# Designing a minibinder against a bacterial nucleotidyltransferase

The target is a bacterial nucleotidyltransferase, or possibly one domain of it. Its site is a largely helical surface with both hydrophobic and charged side chains. All structures and binding outcomes here come from computation, not experiment.

Target sequence: MATDVSIDELKKAISTLDEALQFSQQVKNNDVQFKIARDACIQRFEYCIELSWKVSVKKLGSQTKFPKQAVREMARADLITSAEAWLDFIEARNSSSHSYDEETAKKVFIQILLFKDEVKKLVFQLGQIS

Starting binder: DEVDAEIASYERRMQRLSAEFHRNFEDDDDDDDDGDGDDSWRRRYRRYSYYFSRYRAYYYAYQAALERRREAQ

A model of the two together, with the target as the first chain:
């Protein structure tokens, strides 16, 4: 049985990502402070992705343990409208785990900005199932 | 003076927290000896979130101290 996760935990995680994104804008003109804030955004993005697919598979009654398979199931269940976008989010998360140079961090940050809107749509759809 | 010492103290604390970010980000201490199997990602998140929250708190204190110094000039 997967570790117990909840929609409330996902909502809180999204709030912390928003907080880190706001801080990154406040410190954008200081390289050291911005990189710390961007790292926090990336870390919180990774956490939100883990919660997103784990909450979704729990709601669907799925036993999948693999995030890319979970995304395909989420799309089939109409929890998300673009499997391709969510597969890109997972790939961006994977890139940040294996390589952390400046170009990779910039590409991941773009994905975080897209993810912010998509994850809110997911939270709405998950609330419809209950 | 006192405000300059305060500013220097916040800078040192922020720098120390920045080093802790680097150490924890590169040194993945995801030890699963807790018996929960899949909870390493939550522990990692909480660990980084602790350091970031403290860093941000010192950032705001630092900014407030800089503003007090500016107003005194």
């Amino acid at each position: 049985m997967a570790t117990d996760v909840s929609i409330d935990e996902l909502k809180k995680a999204i709030s912390t990502l928003d907080e880190a994104l706001q801080f990154s804008q406040q410190v954008k003109n200081n390289d050291v402070q911005f990189k710390i804030a961007r790292d926090a955004c990336i870390q919180r993005f990774e956490y939100c992705i883990e919660l997103s697919w784990k909450v979704s598979v729990k709601k669907l009654g799925s036993q999948t343990k693999f995030p890319k398979q979970a995304v395909r199931e989420m799309a089939r269940a109409d929890l998300i409208t673009s499997a391709e976008a969510w597969l890109d989010f997972i790939e961006a998360r994977n890139s940040s785990s294996h390589s952390y140079d400046e170009e990779t961090a910039k590409k991941v940050f773009i994905q975080i900005l897209l993810f912010k809107d998509e994850v809110k749509k997911l939270v709405f759809q998950l609330g419809q199932i209950s | 003076d006192e405000v300059d010492a305060e500013i220097a103290s916040y800078e040192r604390r922020m720098q120390r927290l920045s080093a802790e970010f680097h150490r924890n980000f590169e040194d993945d201490d995801d030890d699963d000896d807790d018996g929960d199997g899949d909870d390493s990602w939550r522990r990692r998140y909480r660990r980084y979130s602790y350091y970031f929250s403290r860093y941000r708190a010192y950032y705001y204190a630092y900014q407030a101290a800089l503003e007090r110094r500016r107003e005194a000039q």

The 73-residue binder has two helices joined by an acidic loop. Each step mutates the best design so far and is compared with it.

## Both helices and the surface around target I36

What does R42->N + Y55->V do? Binder R42 forms a salt bridge with target E9 and a hydrogen bond to the D4 backbone, while binder Y55 rests on target F23 and I36. The result is a far poorer predicted binder and is dropped. No reliable pose emerges, so contacts cannot show which mutation matters.

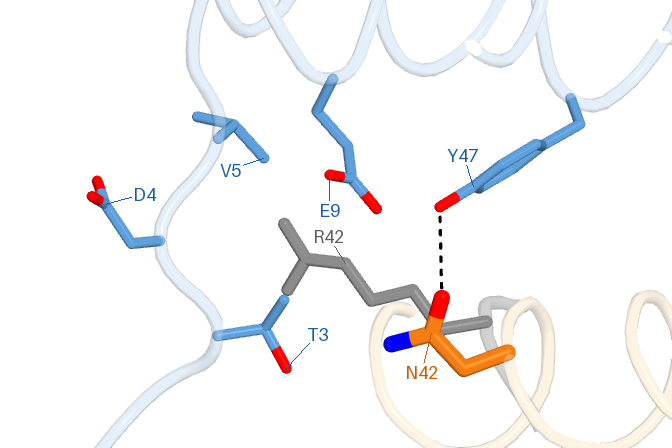
R42->N near target D4, E9 and Y47, with the old side chain gray, the new one orange and target residues blue. Only one of the repeated predictions is pictured each time, with dashes for its possible hydrogen bonds; only those that persist from model to model count as bonds in the text.

How does H22->Y + F25->R fare? In the first helix, H22 has no lasting contact and F25 lies against target Y100. The modelled interaction gets stronger, and both mutations are kept. Y22 packs against target I36 and hydrogen-bonds to target D39, while R25 forms a salt bridge with that aspartate and still reaches Y100. Giving the carboxylate two partners probably helps.

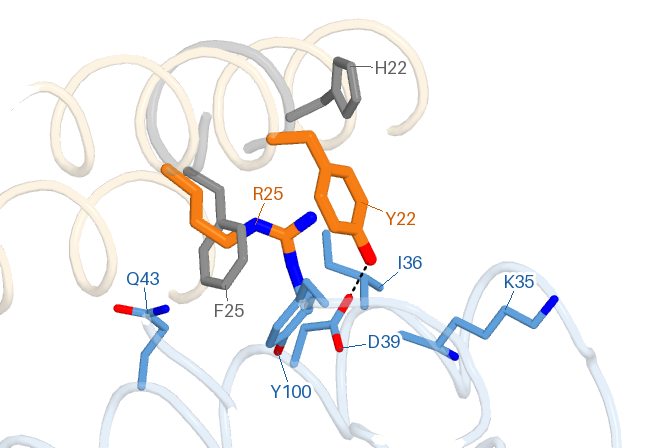
H22->Y + F25->R beside target I36, D39 and Y100.

What about S18->Y + F21->H + F52->Y + Y55->D? Binder S18 grazes target I36, F21 covers target I36, D39 and A40, F52 sits among target A20, F23, A37, A40 and R44, and Y55 lies on target F23 and I36. The calculation strongly disfavors the set, which is discarded. Y18 reaches target K35 and I36, and Y52 hydrogen-bonds to target E19, but H21 and D55 lose their packing. Polar groups likely suit this hydrophobic patch poorly.

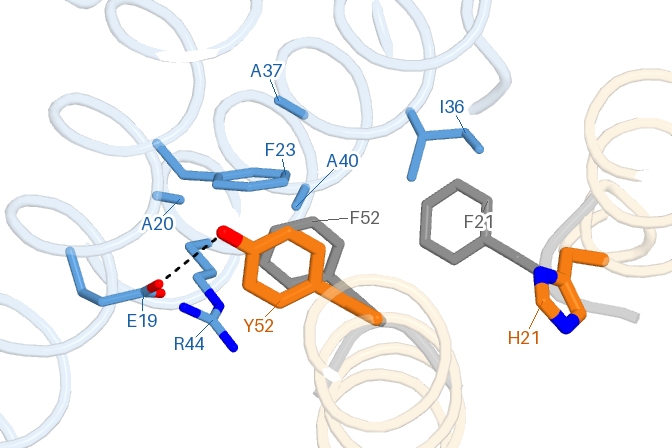
F21->H + F52->Y with target E19, F23, I36 and A40.

What follows from S49->A + Y55->L? Binder S49 hydrogen-bonds to target R44, and Y55 contacts target F23 and I36. This pair ranks far worse and is set aside. A49 cannot make the hydrogen bond, and although L55 keeps both partners, binder F21 and Y22 slip off I36. Losing either the hydroxyl or the flat ring could be responsible.

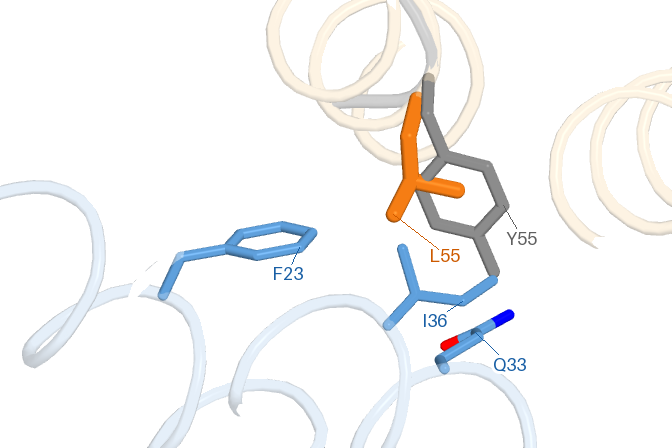
Y55->L against target F23, Q33 and I36.

## The second helix and the loop

How does D32->E + D38->L + Y45->H + R56->M compare? Loop residue D32 has no steady partner. In the second helix, D38 touches target T3, Y45 hydrogen-bonds to target T16 and packs against target R44 and Y47, and R56 leans on target F23. The set is expected to enhance affinity and is carried forward. L38 meets target V5 and L51, H45 fits against T16 and Y47, M56 spans target E19 and F23, and E32 stays free. Binder W41 leaves target L51 and K54 and gains a hydrogen bond to target E50. Replacing charges with hydrophobic side chains at 38 and 56 may help, though neither is tested alone.

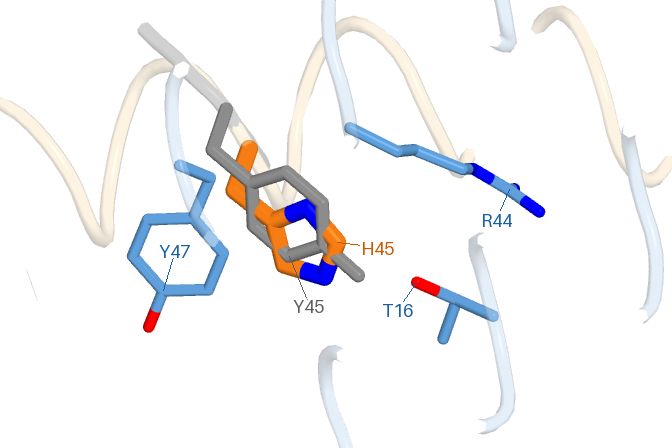
Y45->H among target T16, R44 and Y47.

What is the effect of Y48->K + Y60->R? Binder Y48 packs against target Q43, while Y60 touches target F23 and hydrogen-bonds to target Q26. Predicted binding hardly moves, so neither is kept. K48 still reaches Q43 and R60 disengages, suggesting that neither ring is essential.

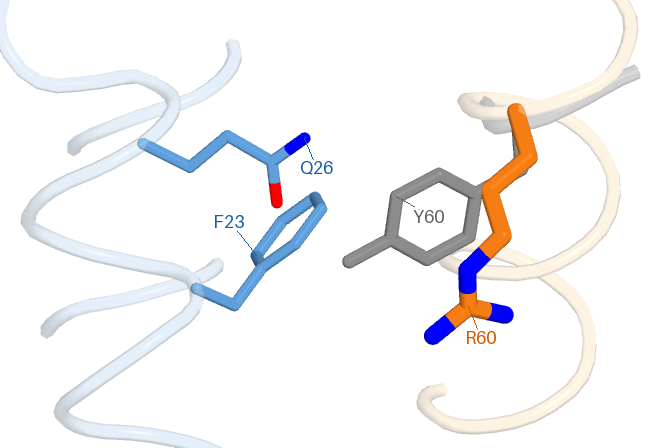
Y60->R near target F23 and Q26.

And Y48->L + S53->R? Binder Y48 lies on target Q43, and S53 only brushes target R44. This is a better predicted binder and becomes the best design so far. L48 retains Q43, binder R25 now reaches it too, and binder M14 meets target Q33. The helices may settle more snugly, but R53 sits near the like-charged target R44, so the contacts do not fully explain the gain.

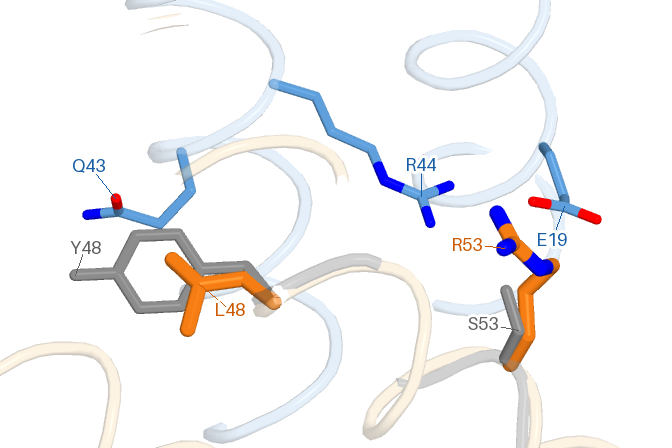
Y48->L + S53->R with target E19, Q43 and R44.

Does D29->I + D34->G matter? Neither loop aspartate holds on to the target. The design ranks about the same and is not adopted. The replacements also make no lasting contact, as expected for positions outside the interface.

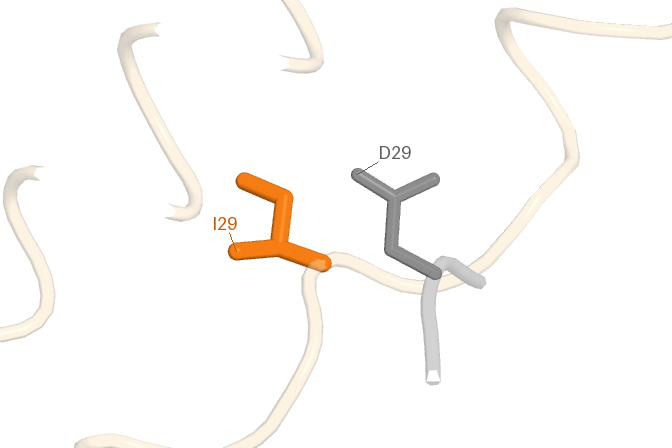
D29->I, with the old binder overlaid on the new pose and no target residue near enough to draw.

What happens with D36->E + R42->H + F52->L + Y60->L? Binder D36 makes a backbone hydrogen bond to target K54, R42 pairs with target D4 and E9, F52 fills the patch between target A20 and I36, and Y60 touches target F23. The modelled interaction gets weaker, and the mutations are dropped. H42 hydrogen-bonds to target Y47 but loses the salt bridges, L52 retains only target A40, and E36 and L60 have no steady partners. The losses at 42 and 52 are the likeliest causes.

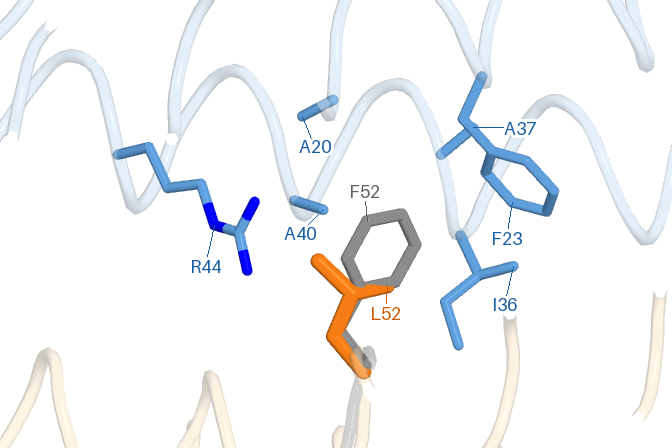
F52->L facing target A20, F23, I36, A37, A40 and R44.

## Around target E50 and F23

Where does D36->G + W41->M lead? The backbone of binder D36 bonds to target K54, and W41 lies along target E46, Y47 and E50, hydrogen-bonding to the last. Predicted affinity is essentially unchanged, and the pair is left behind. G36 lets go, while M41 still covers Y47 and E50, which may be enough. Binder R53 also gains a salt bridge to target E19.

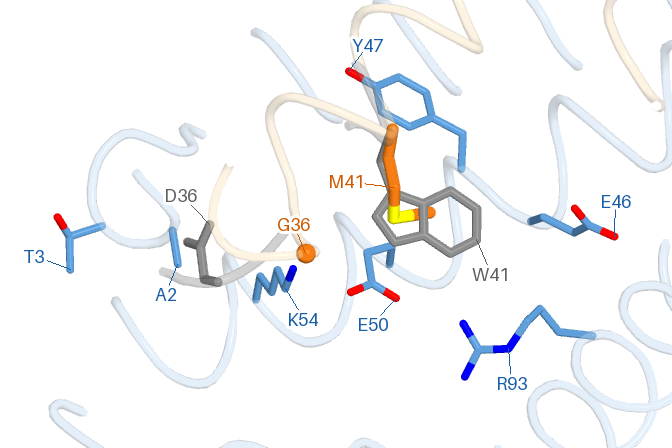
D36->G + W41->M near target E46, Y47, E50 and K54.

What comes of G35->P + Y59->A? Loop residue G35 has no regular contact, whereas binder Y59 spans target F23, V27 and Q33. The calculation has no real preference, so the best design so far stands. P35 stays free, A59 keeps only F23, and binder Y55 picks up Q33, perhaps compensating.

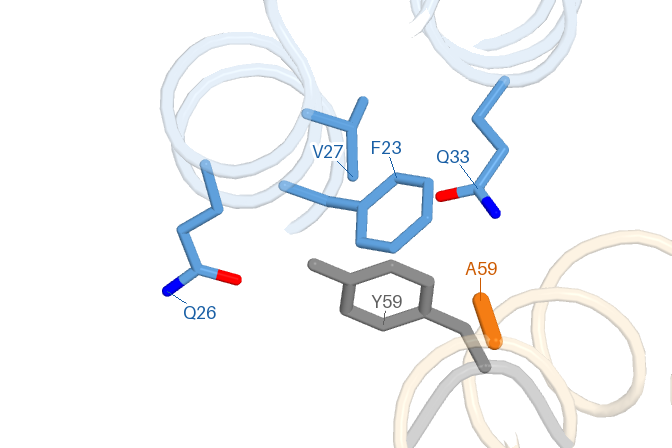
Y59->A beside target F23, V27 and Q33.

How about E11->Q + Y55->F? Binder E11 has no stable partner, and Y55 rests on target F23 and I36. Modelled binding stays level, and neither mutation is retained. Q11 remains unengaged and F55 keeps both contacts, so the hydroxyl seems dispensable. Since valine, aspartate and leucine appear here only in far poorer predicted binders, the ring may be what counts.

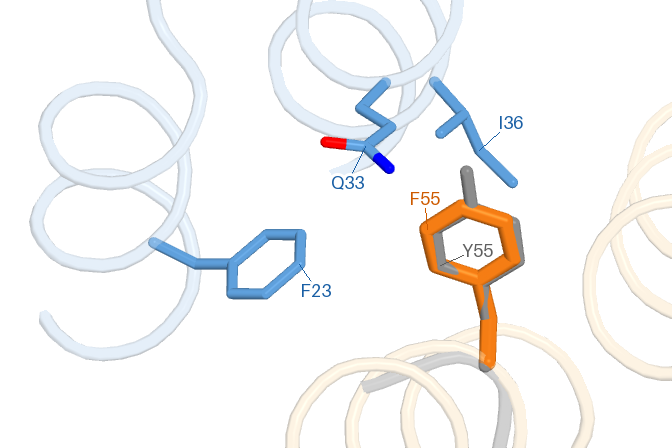
Y55->F against target F23 and I36.

What does S49->D + F52->E bring? Binder S49 hydrogen-bonds to target R44, beside the hydrophobic patch that F52 occupies. The pair is expected to reduce affinity sharply and is rejected. Both acids form salt bridges with that arginine, but E52 keeps only target A40 from the patch, and binder F21 loses target I36 and A40. The charge pairs apparently cannot repay the lost packing and the cost of burying a carboxylate.

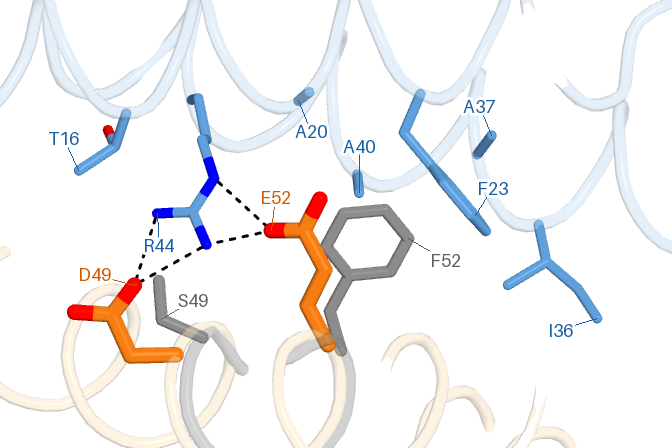
S49->D + F52->E with target F23, I36, A40 and R44.

Does Q15->E + W41->M shift anything? Binder Q15 lacks a steady contact, while W41 lines target E46, Y47 and E50. The ranking barely changes, and the pair is not kept. E15 finds no partner and M41 again holds Y47 and E50, suggesting that tryptophan's hydrogen bond is optional.

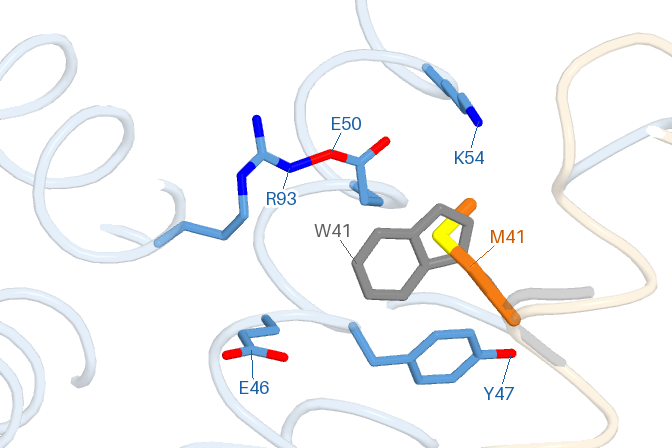
W41->M alongside target E46, Y47 and E50.

What if D36->G + W41->M + Y55->F + Y60->H come together? These binder residues contact, respectively, target K54, the E46 to E50 stretch, F23 with I36, and F23. The result is a comparable predicted binder and is passed over. G36 keeps the K54 bond this time, which needs only backbone. M41 and F55 pack as in earlier steps, and H60 merely skims target Q26, so the central packing appears preserved.

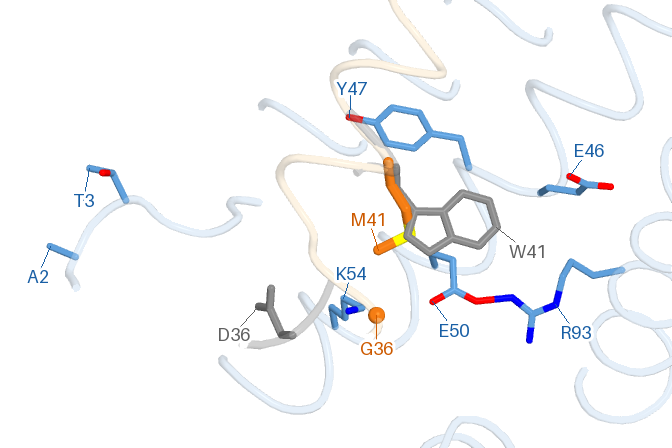
D36->G + W41->M with target Y47, E50 and K54.

How does E26->R + W41->M turn out? Binder E26 touches target Y100, and W41 sits against target E46, Y47 and E50. The modelled interaction is about as strong, so the best design so far remains. M41 holds Y47 and E50, R26 loses Y100, and binder L38 leaves target V5. Those lost contacts seem minor, or are offset as binder R53 pairs with target E19.

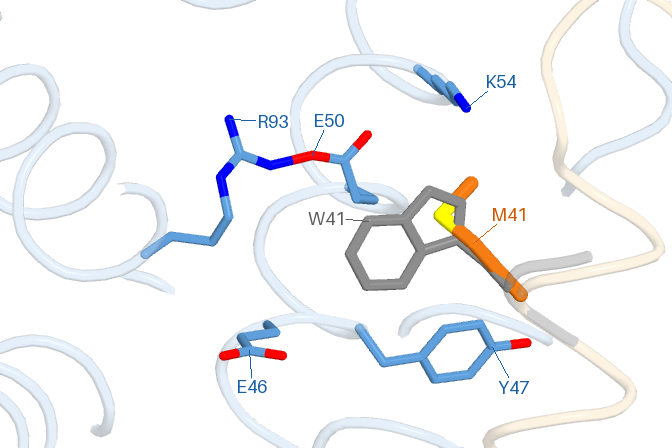
W41->M near target Y47, E50 and K54.

What does D29->I + D39->R change? Neither binder aspartate, in the loop or early in the second helix, engages the target steadily. The design ranks much the same and is not taken up. Neither replacement finds a partner, which probably explains why even reversing a charge matters little.

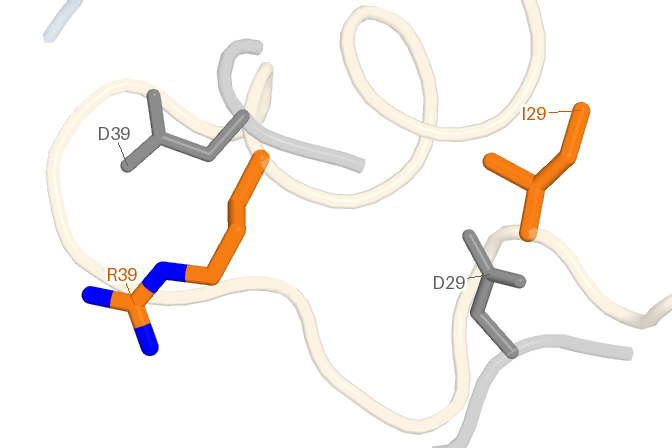
D29->I + D39->R, with the old binder overlaid on the new pose and no target residue within drawing range.

## What the target wants

The best design overall carries H22->Y + F25->R + D32->E + D38->L + Y45->H + Y48->L + S53->R + R56->M. It is a far better predicted binder than the start, with a confidently modelled interface.

Final binder: DEVDAEIASYERRMQRLSAEFYRNREDDDDDEDDGDGLDSWRRRHRRLSYYFRRYMAYYYAYQAALERRREAQ

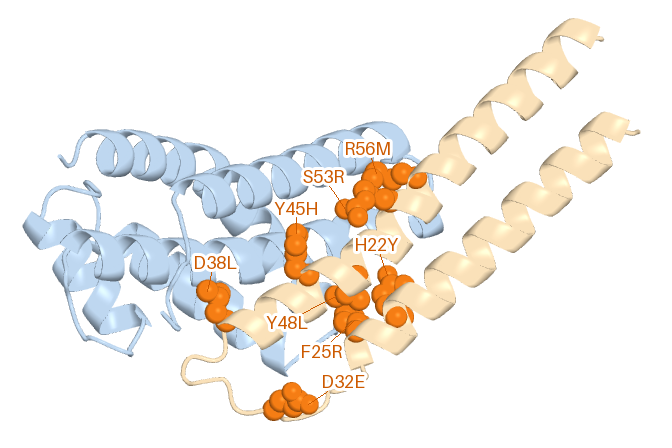
The final complex, with the target pale blue, the binder pale orange and side chains that differ from the start as orange spheres.

Most mutations come in groups, so individual roles are inferred. The predictions favor an aromatic core over target A20, F23, I36 and A40, with phenylalanine at binder 21 and 52 and tyrosine or phenylalanine at 55. Around it, they favor binder Y22 and R25 facing target D39, R42 facing target D4 and E9, and S49 bonding to target R44. Hydrophobic side chains at binder 38, 48 and 56 accompany predicted gains, as do H45 and R53. Binder 41 accepts tryptophan or methionine, while 59, 60 and the loop positions tested appear tolerant.

The calculations argue against shrinking the core rings or making them more polar, even when that offers a new hydrogen bond or salt bridge, and against giving up binder R42 or S49.